Swapping side chains on a nanobody against UPF0235 protein DRR06_00145

The target is UPF0235 protein DRR06_00145 from a Gammaproteobacteria bacterium: MRHYSWRQDTLLIYCHIQPNAAHSAIVGLYNERLKIRISAVATEGAANSCLVKYLAAQFGVPKNRVELIKGLTSRQKTIAITMPIKLPEQASIARA

The starting binder is this nanobody, numbered sequentially along its chain: EVKLVESGGGLVQPGGSLRLSCAASGSIGPFRAMGWYRQTPGKQRDLVADIFLLGYTDYGDSVKGRFTISRDNTKNTVYLQMNSLKPEDTAVYYCYGEDNYGKKYWGQGTQVTVSS

The predicted pose of the binder on its target:
């Protein structure tokens, strides 16, 4: 299974989140998910907020185009990004 | 105490339309997600549609193109416009809400019957 899918102009990303990192980074693939390190403590509110902010910057959109769909309290998350302007090379995502 | 109250169910002929609504009572901010599941006797609840605070929507395969979900965040209310109804859509429809802490809330259900 792929780590992403497209629904028209909305990109869905299936992620594995590693909190408590020194720096936030898209690492690559892990177990058919996009592995993302997040520089926030492992509390769900802090990690989720940091993840949304980081992905918004990486995909070139404001935060209100990035929404956590599944995995609110899980390290395995689904993120929706509406009309991303950039596709980071490390994410290995092709346009639809 | 937070309660979800559904309305709009009933009996309708095939090809007809219904609009369901579900309002959250109590002093609670908007749910991060609201939606509808349906259940026929002896079966598990199936996703009909859900909608997230920022507008992301998802639909069950059998209702895509016929049903439209929407929400009014100021009223903490979710709506389901059901068009081109089929006998297969007959079920109890449950309103669903999820708060920012992951707690899930369910309505009592409203019957939708599509029959000639």
């Amino acid at each position: 299974m792929r780590h992403y899918s497209w629904r028209q102009d909305t990109l869905l990303i299936y992620c594995h989140i590693q909190p408590n990192a020194a720096h936030s980074a898209i690492v690559g693939l892990y177990n058919e998910r996009l592995k993302i390190r997040i520089s926030a403590v492992a509390t769900e509110g802090a990690a989720n907020s940091c993840l949304v902010k980081y992905l918004a910057a990486q995909f070139g959109v404001p935060k209100n185009r990035v929404e956590l769909i599944k995995g609110l309290t899980s390290r395995q998350k689904t993120i929706a990004i509406t009309m991303p302007i950039k596709l980071p090379e490390q994410a290995s995502i092709a346009r639809a | 105490e937070v309660k979800l109250v559904e309305s709009g169910g009933g009996l309708v002929q095939p090809g007809g339309s219904l609009r369901l609504s579900c309002a959250a009572s109590g002093s609670i901010g908007p749910f991060r997600a609201m939606g509808w599941y349906r259940q026929t006797p002896g079966k598990q609840r199936d996703l009909v549609a859900d909608i997230f605070l920022l507008g992301y929507t998802d639909y069950g395969d059998s209702v895509k193109g016929r049903f439209t979900i929407s929400r009014d965040n100021t009223k903490n209310t979710v709506y389901l416009q059901m068009n081109s109804l089929k006998p297969e859509d007959t079920a109890v429809y449950y309103c669903y809400g999820e708060d920012n802490y992951g707690k899930k809330y369910w309505g009592q259900g409203t019957q939708v019957t599509v029959s000639s």

All structures and effects on binding here are a prediction model's estimates, not measurements.

Q: The first variant swaps binder phenylalanine 52 to isoleucine. This CDR2 ring rests against the target's Glu67 and Ile69. Would dropping the variant mean missing a better binder?

A: No, predicted binding declines, and the starting design remains the running best. The variant cannot be placed reliably on the target, perhaps because a smaller, branched side chain covers this strand less well than a flat ring.

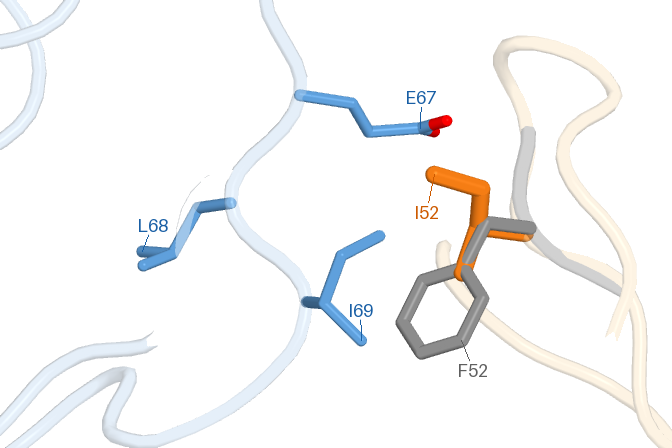
Phenylalanine 52 to isoleucine, overlaid on the earlier pose, with the old side chain gray, the new one orange and target Glu67, Leu68 and Ile69 blue. In every panel, a dashed line is a polar contact in that particular model; the description keeps to bonds found in a majority of the models.

Q: Binder Tyr101, in CDR3, grazes the target's Leu72 and Thr73. Will swapping tyrosine 101 to isoleucine let the binder engage more strongly?

A: No, it is predicted to engage about as strongly, and the swap is not kept. Ile101 still brushes target Leu72, so the ring seems to add little.

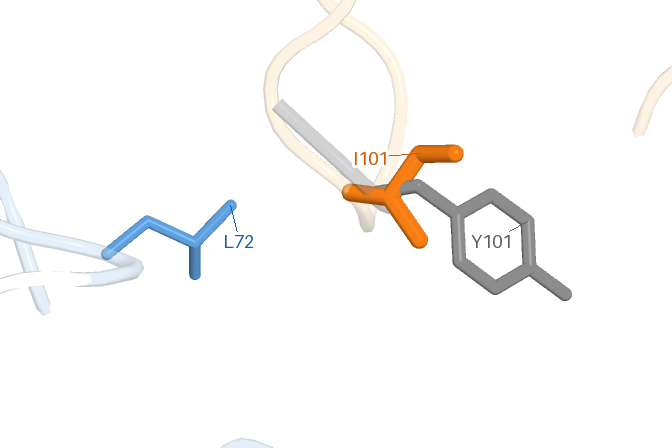
Tyrosine 101 to isoleucine, beside target Leu72.

Q: Binder Asp58, in CDR2, forms a salt bridge with target Arg7. Is the aspartate 58 to threonine variant worse at binding than the running best?

A: Yes, it is predicted to be worse and is set aside. No dependable pose emerges. Threonine is polar but uncharged, so losing the charge pair is the likely cost.

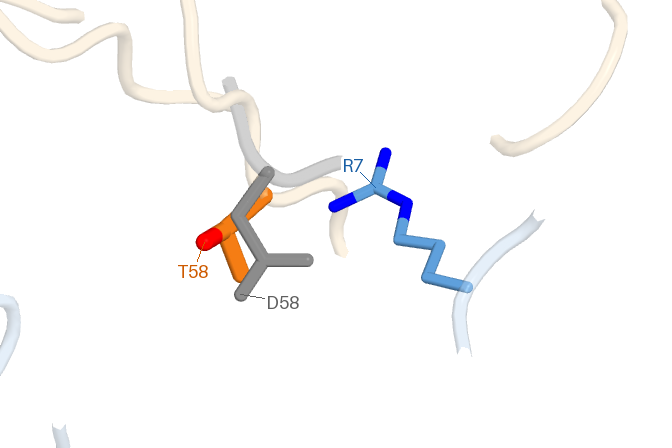
Aspartate 58 to threonine, beside target Arg7.

Q: This variant swaps binder glycine 29 to serine in CDR1 and tyrosine 96 to glutamate in CDR3. Neither old residue touches the target consistently. Does the pair gain affinity?

A: No, computed affinity is essentially unchanged, and the pair is not kept. Neither new residue finds a lasting partner, which probably explains the indifference.

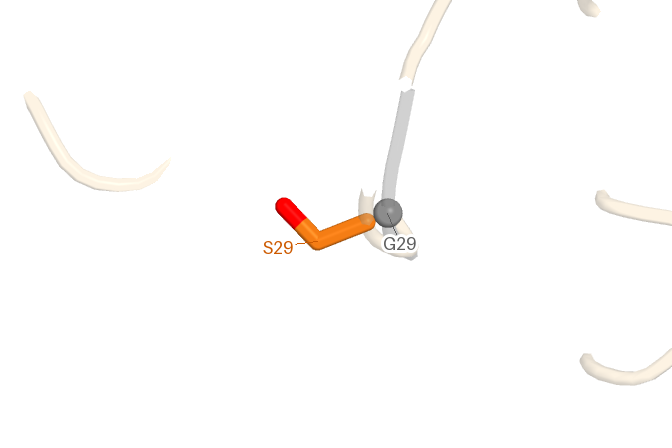
Glycine 29 to serine, with no target residue near enough to draw.

Q: Binder Leu54, in CDR2, lies against target Asn64 and Glu67, and its backbone hydrogen-bonds to Glu67. Binder Asp99, in CDR3, skims target Leu72. What's the verdict on leucine 54 to arginine with aspartate 99 to methionine?

A: Unfavourable, with weaker predicted binding, so neither stays. The model finds no convincing placement. One swap adds a positive charge and the other removes a negative one, and their effects cannot be separated.

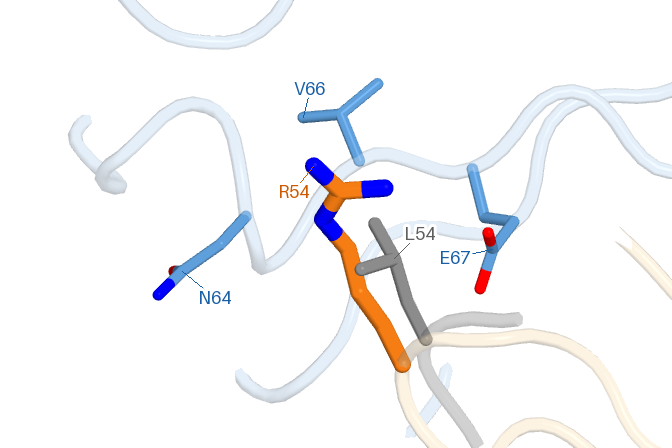
Leucine 54 to arginine, near target Asn64, Val66 and Glu67.

Q: Binder Arg32, in CDR1, hydrogen-bonds to the backbone of target Leu68 and leans on Leu72, while binder Leu54 meets target Asn64 and Glu67. Would skipping arginine 32 to phenylalanine with leucine 54 to asparagine mean missing a better binder?

A: No, modelled binding declines, and the starting design stands. The pose becomes uncertain. Phenylalanine cannot supply arginine's side-chain hydrogen bond, a plausible cost, though the asparagine may also matter.

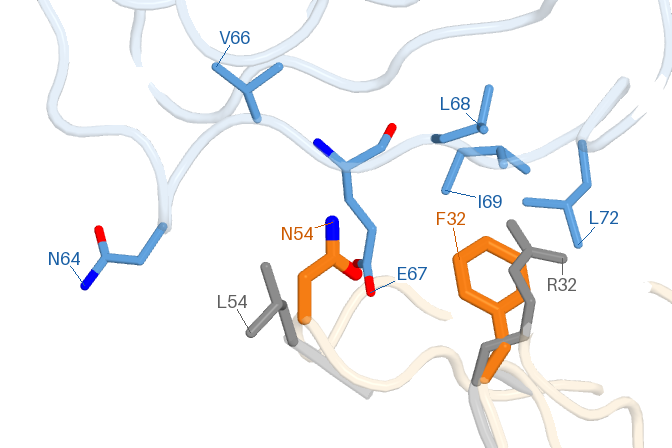
Arginine 32 to phenylalanine and leucine 54 to asparagine, overlaid on the earlier pose near target Asn64, Glu67, Leu68 and Leu72.

Q: Binder Leu54 still sits on target Asn64 and Glu67, and binder Tyr96 has no regular partner. Will leucine 54 to proline with tyrosine 96 to glutamate let the binder engage more strongly?

A: Yes, more strongly in the prediction, and this becomes the running best. The binder shifts, leaving Pro54 only brushing target Glu67 and Ile69. Target Lys70 now forms salt bridges with binder Glu96 and Asp50, hydrogen-bonds to framework Tyr37 and rests against Ala33. In exchange, binder Arg32 loses its packing with target Leu72, while target Glu67 loses its packing with binder Phe52 and its hydrogen bond to the Leu53 backbone.

Glu96 makes no apparent difference alongside Ser29, so the present swaps may cooperate. Proline restricts the backbone and has no amide hydrogen to donate, which could favour a pose where the glutamate reaches the lysine.

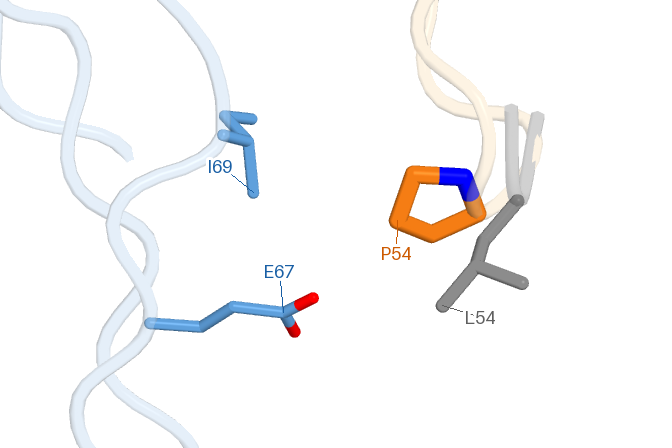
Leucine 54 to proline near target Glu67 and Ile69, with the old binder overlaid on the new pose.

Q: Binder Asn100, in CDR3, makes glancing contact with target Leu72. Is the asparagine 100 to lysine variant worse at binding than the running best?

A: No, it is predicted to be better, and Lys100 is carried forward. Its own contact remains marginal, but binder Arg32 regains target Leu72 and binder Pro54 settles against target Ile69. The benefit may therefore be indirect.

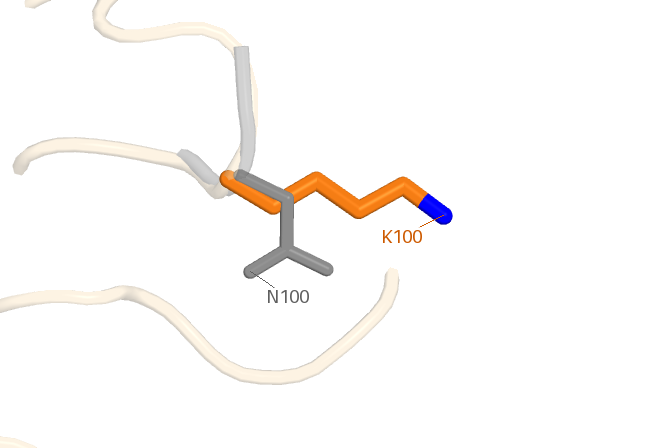
Asparagine 100 to lysine, with no target residue within drawing range.

Q: Binder Tyr59, in CDR2, has no persistent contact with the target. Is tyrosine 59 to phenylalanine a gain-of-affinity swap?

A: Yes, predicted affinity improves, and Phe59 joins the running best. It has no steady partner either, so the contacts do not explain why removing the hydroxyl helps.

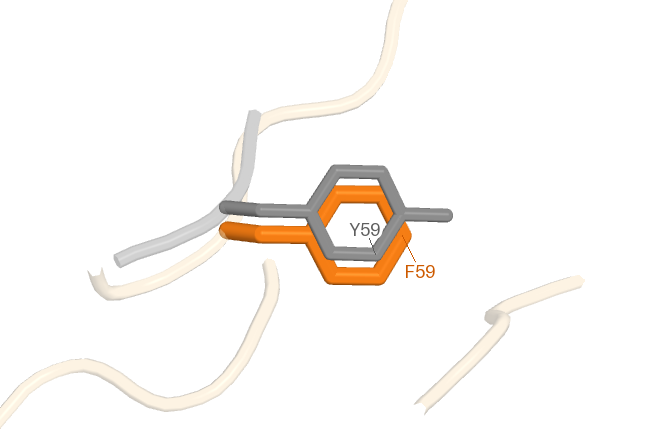
Tyrosine 59 to phenylalanine, with no target residue close enough to show.

Q: Binder Pro54 now rests on target Ile69. What's the verdict on proline 54 to threonine?

A: Unfavourable, with far weaker predicted binding, so proline stays. The variant has no trustworthy pose. Threonine is similar in size, which suggests that proline's hold on the loop's shape matters more than its bulk.

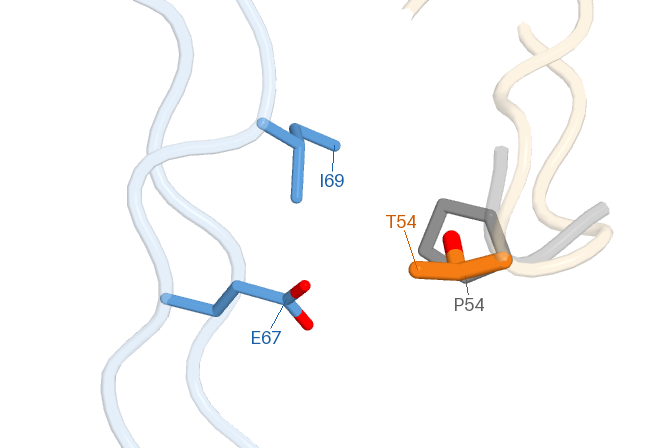
Proline 54 to threonine, beside target Glu67 and Ile69.

Q: The backbone of binder Gly102, in CDR3, hydrogen-bonds to target Thr73. Would leaving out glycine 102 to phenylalanine mean missing a better binder?

A: No, computed binding declines sharply, and glycine stays. The model cannot settle on a placement. A large ring probably crowds the target loop where the binder's backbone approaches, or disfavours a conformation that glycine allows.

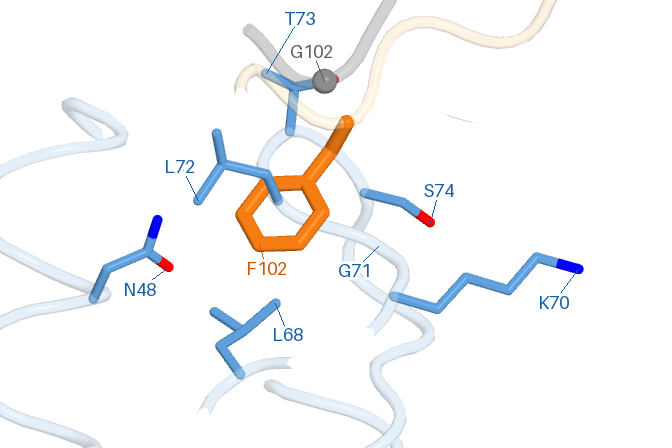
Glycine 102 to phenylalanine, overlaid on the earlier pose near target residues including Lys70, Gly71, Leu72 and Thr73.

Q: Binder Lys100 and Tyr101 both graze target Leu72, and the tyrosine also skims Thr73. Will lysine 100 to methionine with tyrosine 101 to tryptophan let the binder engage more strongly?

A: No, about as strongly by prediction, so neither is adopted. The same faint contacts persist, suggesting that these positions are too peripheral for extra hydrophobic surface to pay off.

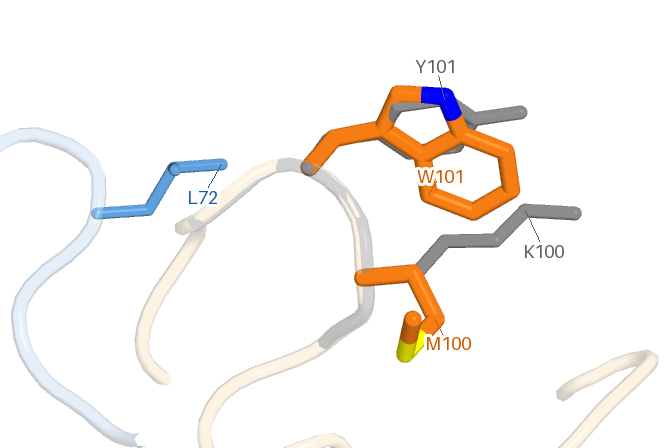
Lysine 100 to methionine and tyrosine 101 to tryptophan, beside target Leu72.

Q: Binder Phe52 now lies against target Ile69 and Lys70. Is the phenylalanine 52 to tyrosine variant worse at binding than the running best?

A: No, its modelled binding is better, and it becomes the running best. Tyr52 keeps those contacts and also reaches target Thr78. The hydroxyl seems to extend the ring's coverage to a neighbouring strand.

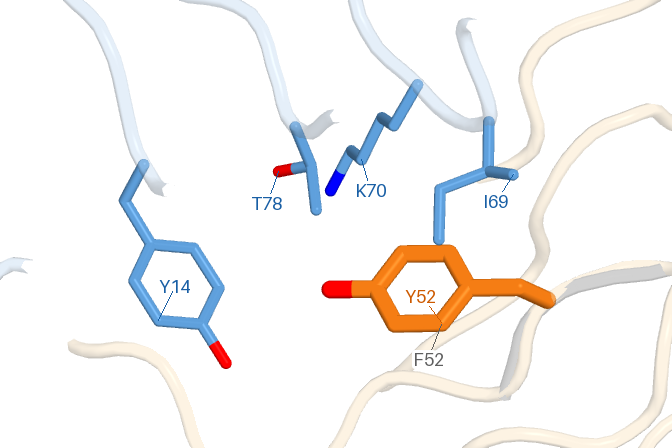
Phenylalanine 52 to tyrosine, among target Tyr14, Ile69, Lys70 and Thr78.

Q: Binder Thr57, in CDR2, hydrogen-bonds through its backbone to target Arg7, and binder Glu96 pairs with target Lys70. Does threonine 57 to arginine with glutamate 96 to tyrosine gain affinity?

A: No, it greatly reduces predicted affinity, and both swaps are discarded. No reliable pose is found. Tyrosine removes a negative charge beside the target's lysine, while arginine brings a positive one near target Arg7. Either could be responsible.

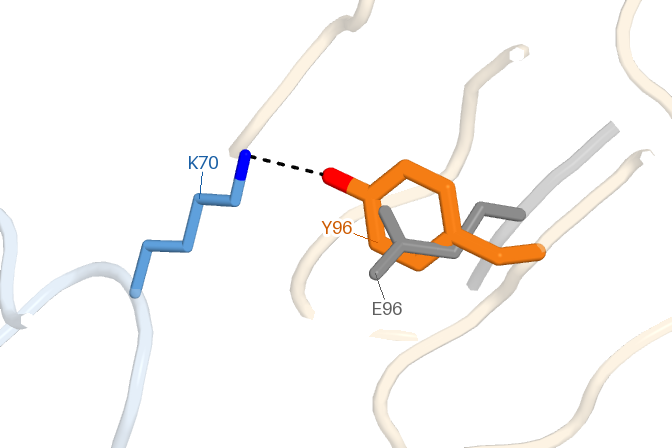
Glutamate 96 to tyrosine, beside target Lys70.

Q: Binder Tyr52 covers target Ile69, Lys70 and Thr78. What's the verdict on tyrosine 52 to lysine?

A: Unfavourable, with much weaker binding expected, so tyrosine stays. The binder's placement becomes doubtful. Lysine lacks a flat ring, as does the earlier isoleucine, and its charge may also repel target Lys70.

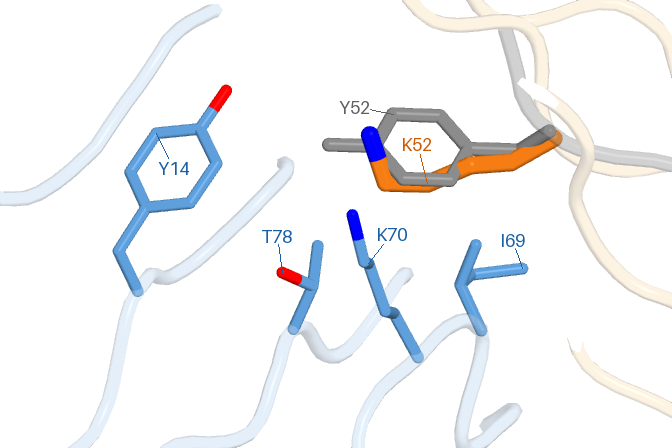
Tyrosine 52 to lysine, among target Tyr14, Ile69, Lys70 and Thr78.

Q: Binder Tyr52 and Pro54 both contact target Ile69, and the tyrosine also meets Lys70 and Thr78. Would dropping tyrosine 52 to phenylalanine with proline 54 to leucine mean missing a better binder?

A: No, predicted binding falls steeply, and the running best is unchanged. The pose shifts, and binder Phe52, Leu53 and Leu54 recover their original contacts with target Glu67. Binder Tyr56 gains contacts with target Arg7 and Ile69, but binder Ala33 and Tyr37 let go of target Lys70, and binder Arg32 leaves Ile69. Since Phe52 is compatible with the arrangement around Lys70 in earlier variants, losing proline is the likelier cause of the shift.

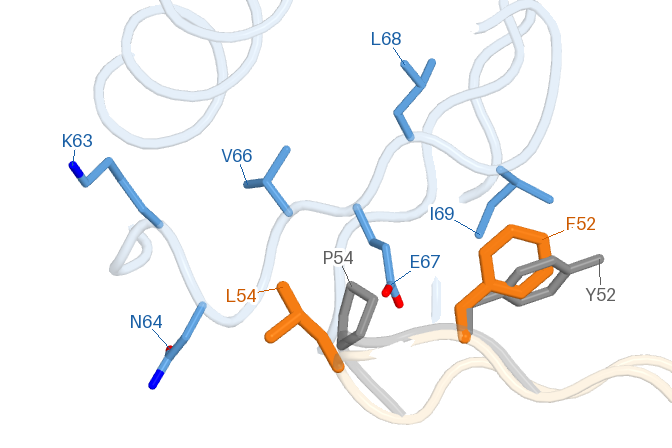
Tyrosine 52 to phenylalanine and proline 54 to leucine near target Asn64, Glu67 and Ile69, with the old binder overlaid on the new pose.

The overall best carries Tyr52, Pro54, Phe59, Glu96 and Lys100. It is predicted to bind far better than the starting design, with a confidently modelled interface. Its sequence is: EVKLVESGGGLVQPGGSLRLSCAASGSIGPFRAMGWYRQTPGKQRDLVADIYLPGYTDFGDSVKGRFTISRDNTKNTVYLQMNSLKPEDTAVYYCEGEDKYGKKYWGQGTQVTVSS

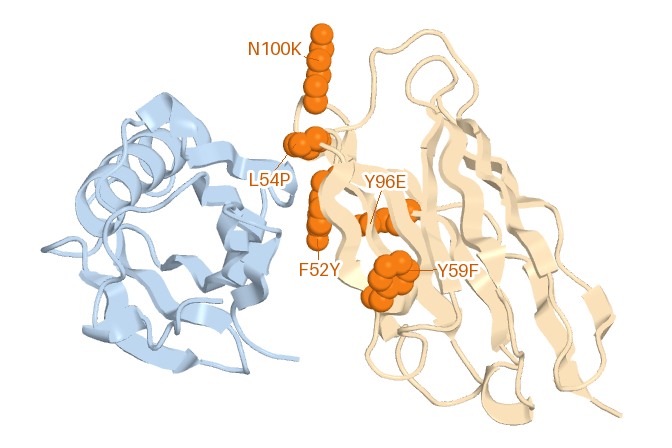
The whole final complex, with the target pale blue, the binder pale orange and side chains that differ from the start as orange spheres.

The predictions favour a binder that surrounds target Lys70, with acidic side chains at binder positions 50 and 96, a hydrogen bond from Tyr37 and packing from Ala33. They prefer an aromatic ring at binder position 52, tyrosine over phenylalanine, to cover target Ile69, Lys70 and Thr78, and proline at 54, apparently to support this pose.

Around that centre, binder Asp58 pairs with target Arg7 and hydrogen-bonds to Tyr14. Binder Tyr56 lies across target Arg7, Thr10 and Leu12, and the backbone of binder Thr57 also holds Arg7. Binder Arg32 bonds to the backbone of target Leu68, while binder Glu98 and Gly102 hold the target loop from Gly71 to Thr73. Binder Lys100 and Phe59 help predicted binding with little or no direct contact, and position 101 appears tolerant.

The predictions argue against losing the binder's ring at 52, its proline at 54 or its negative charge at 58, and against adding bulk at 102. Replacing binder Arg32 or Glu96 also looks risky, though that evidence comes only from paired swaps.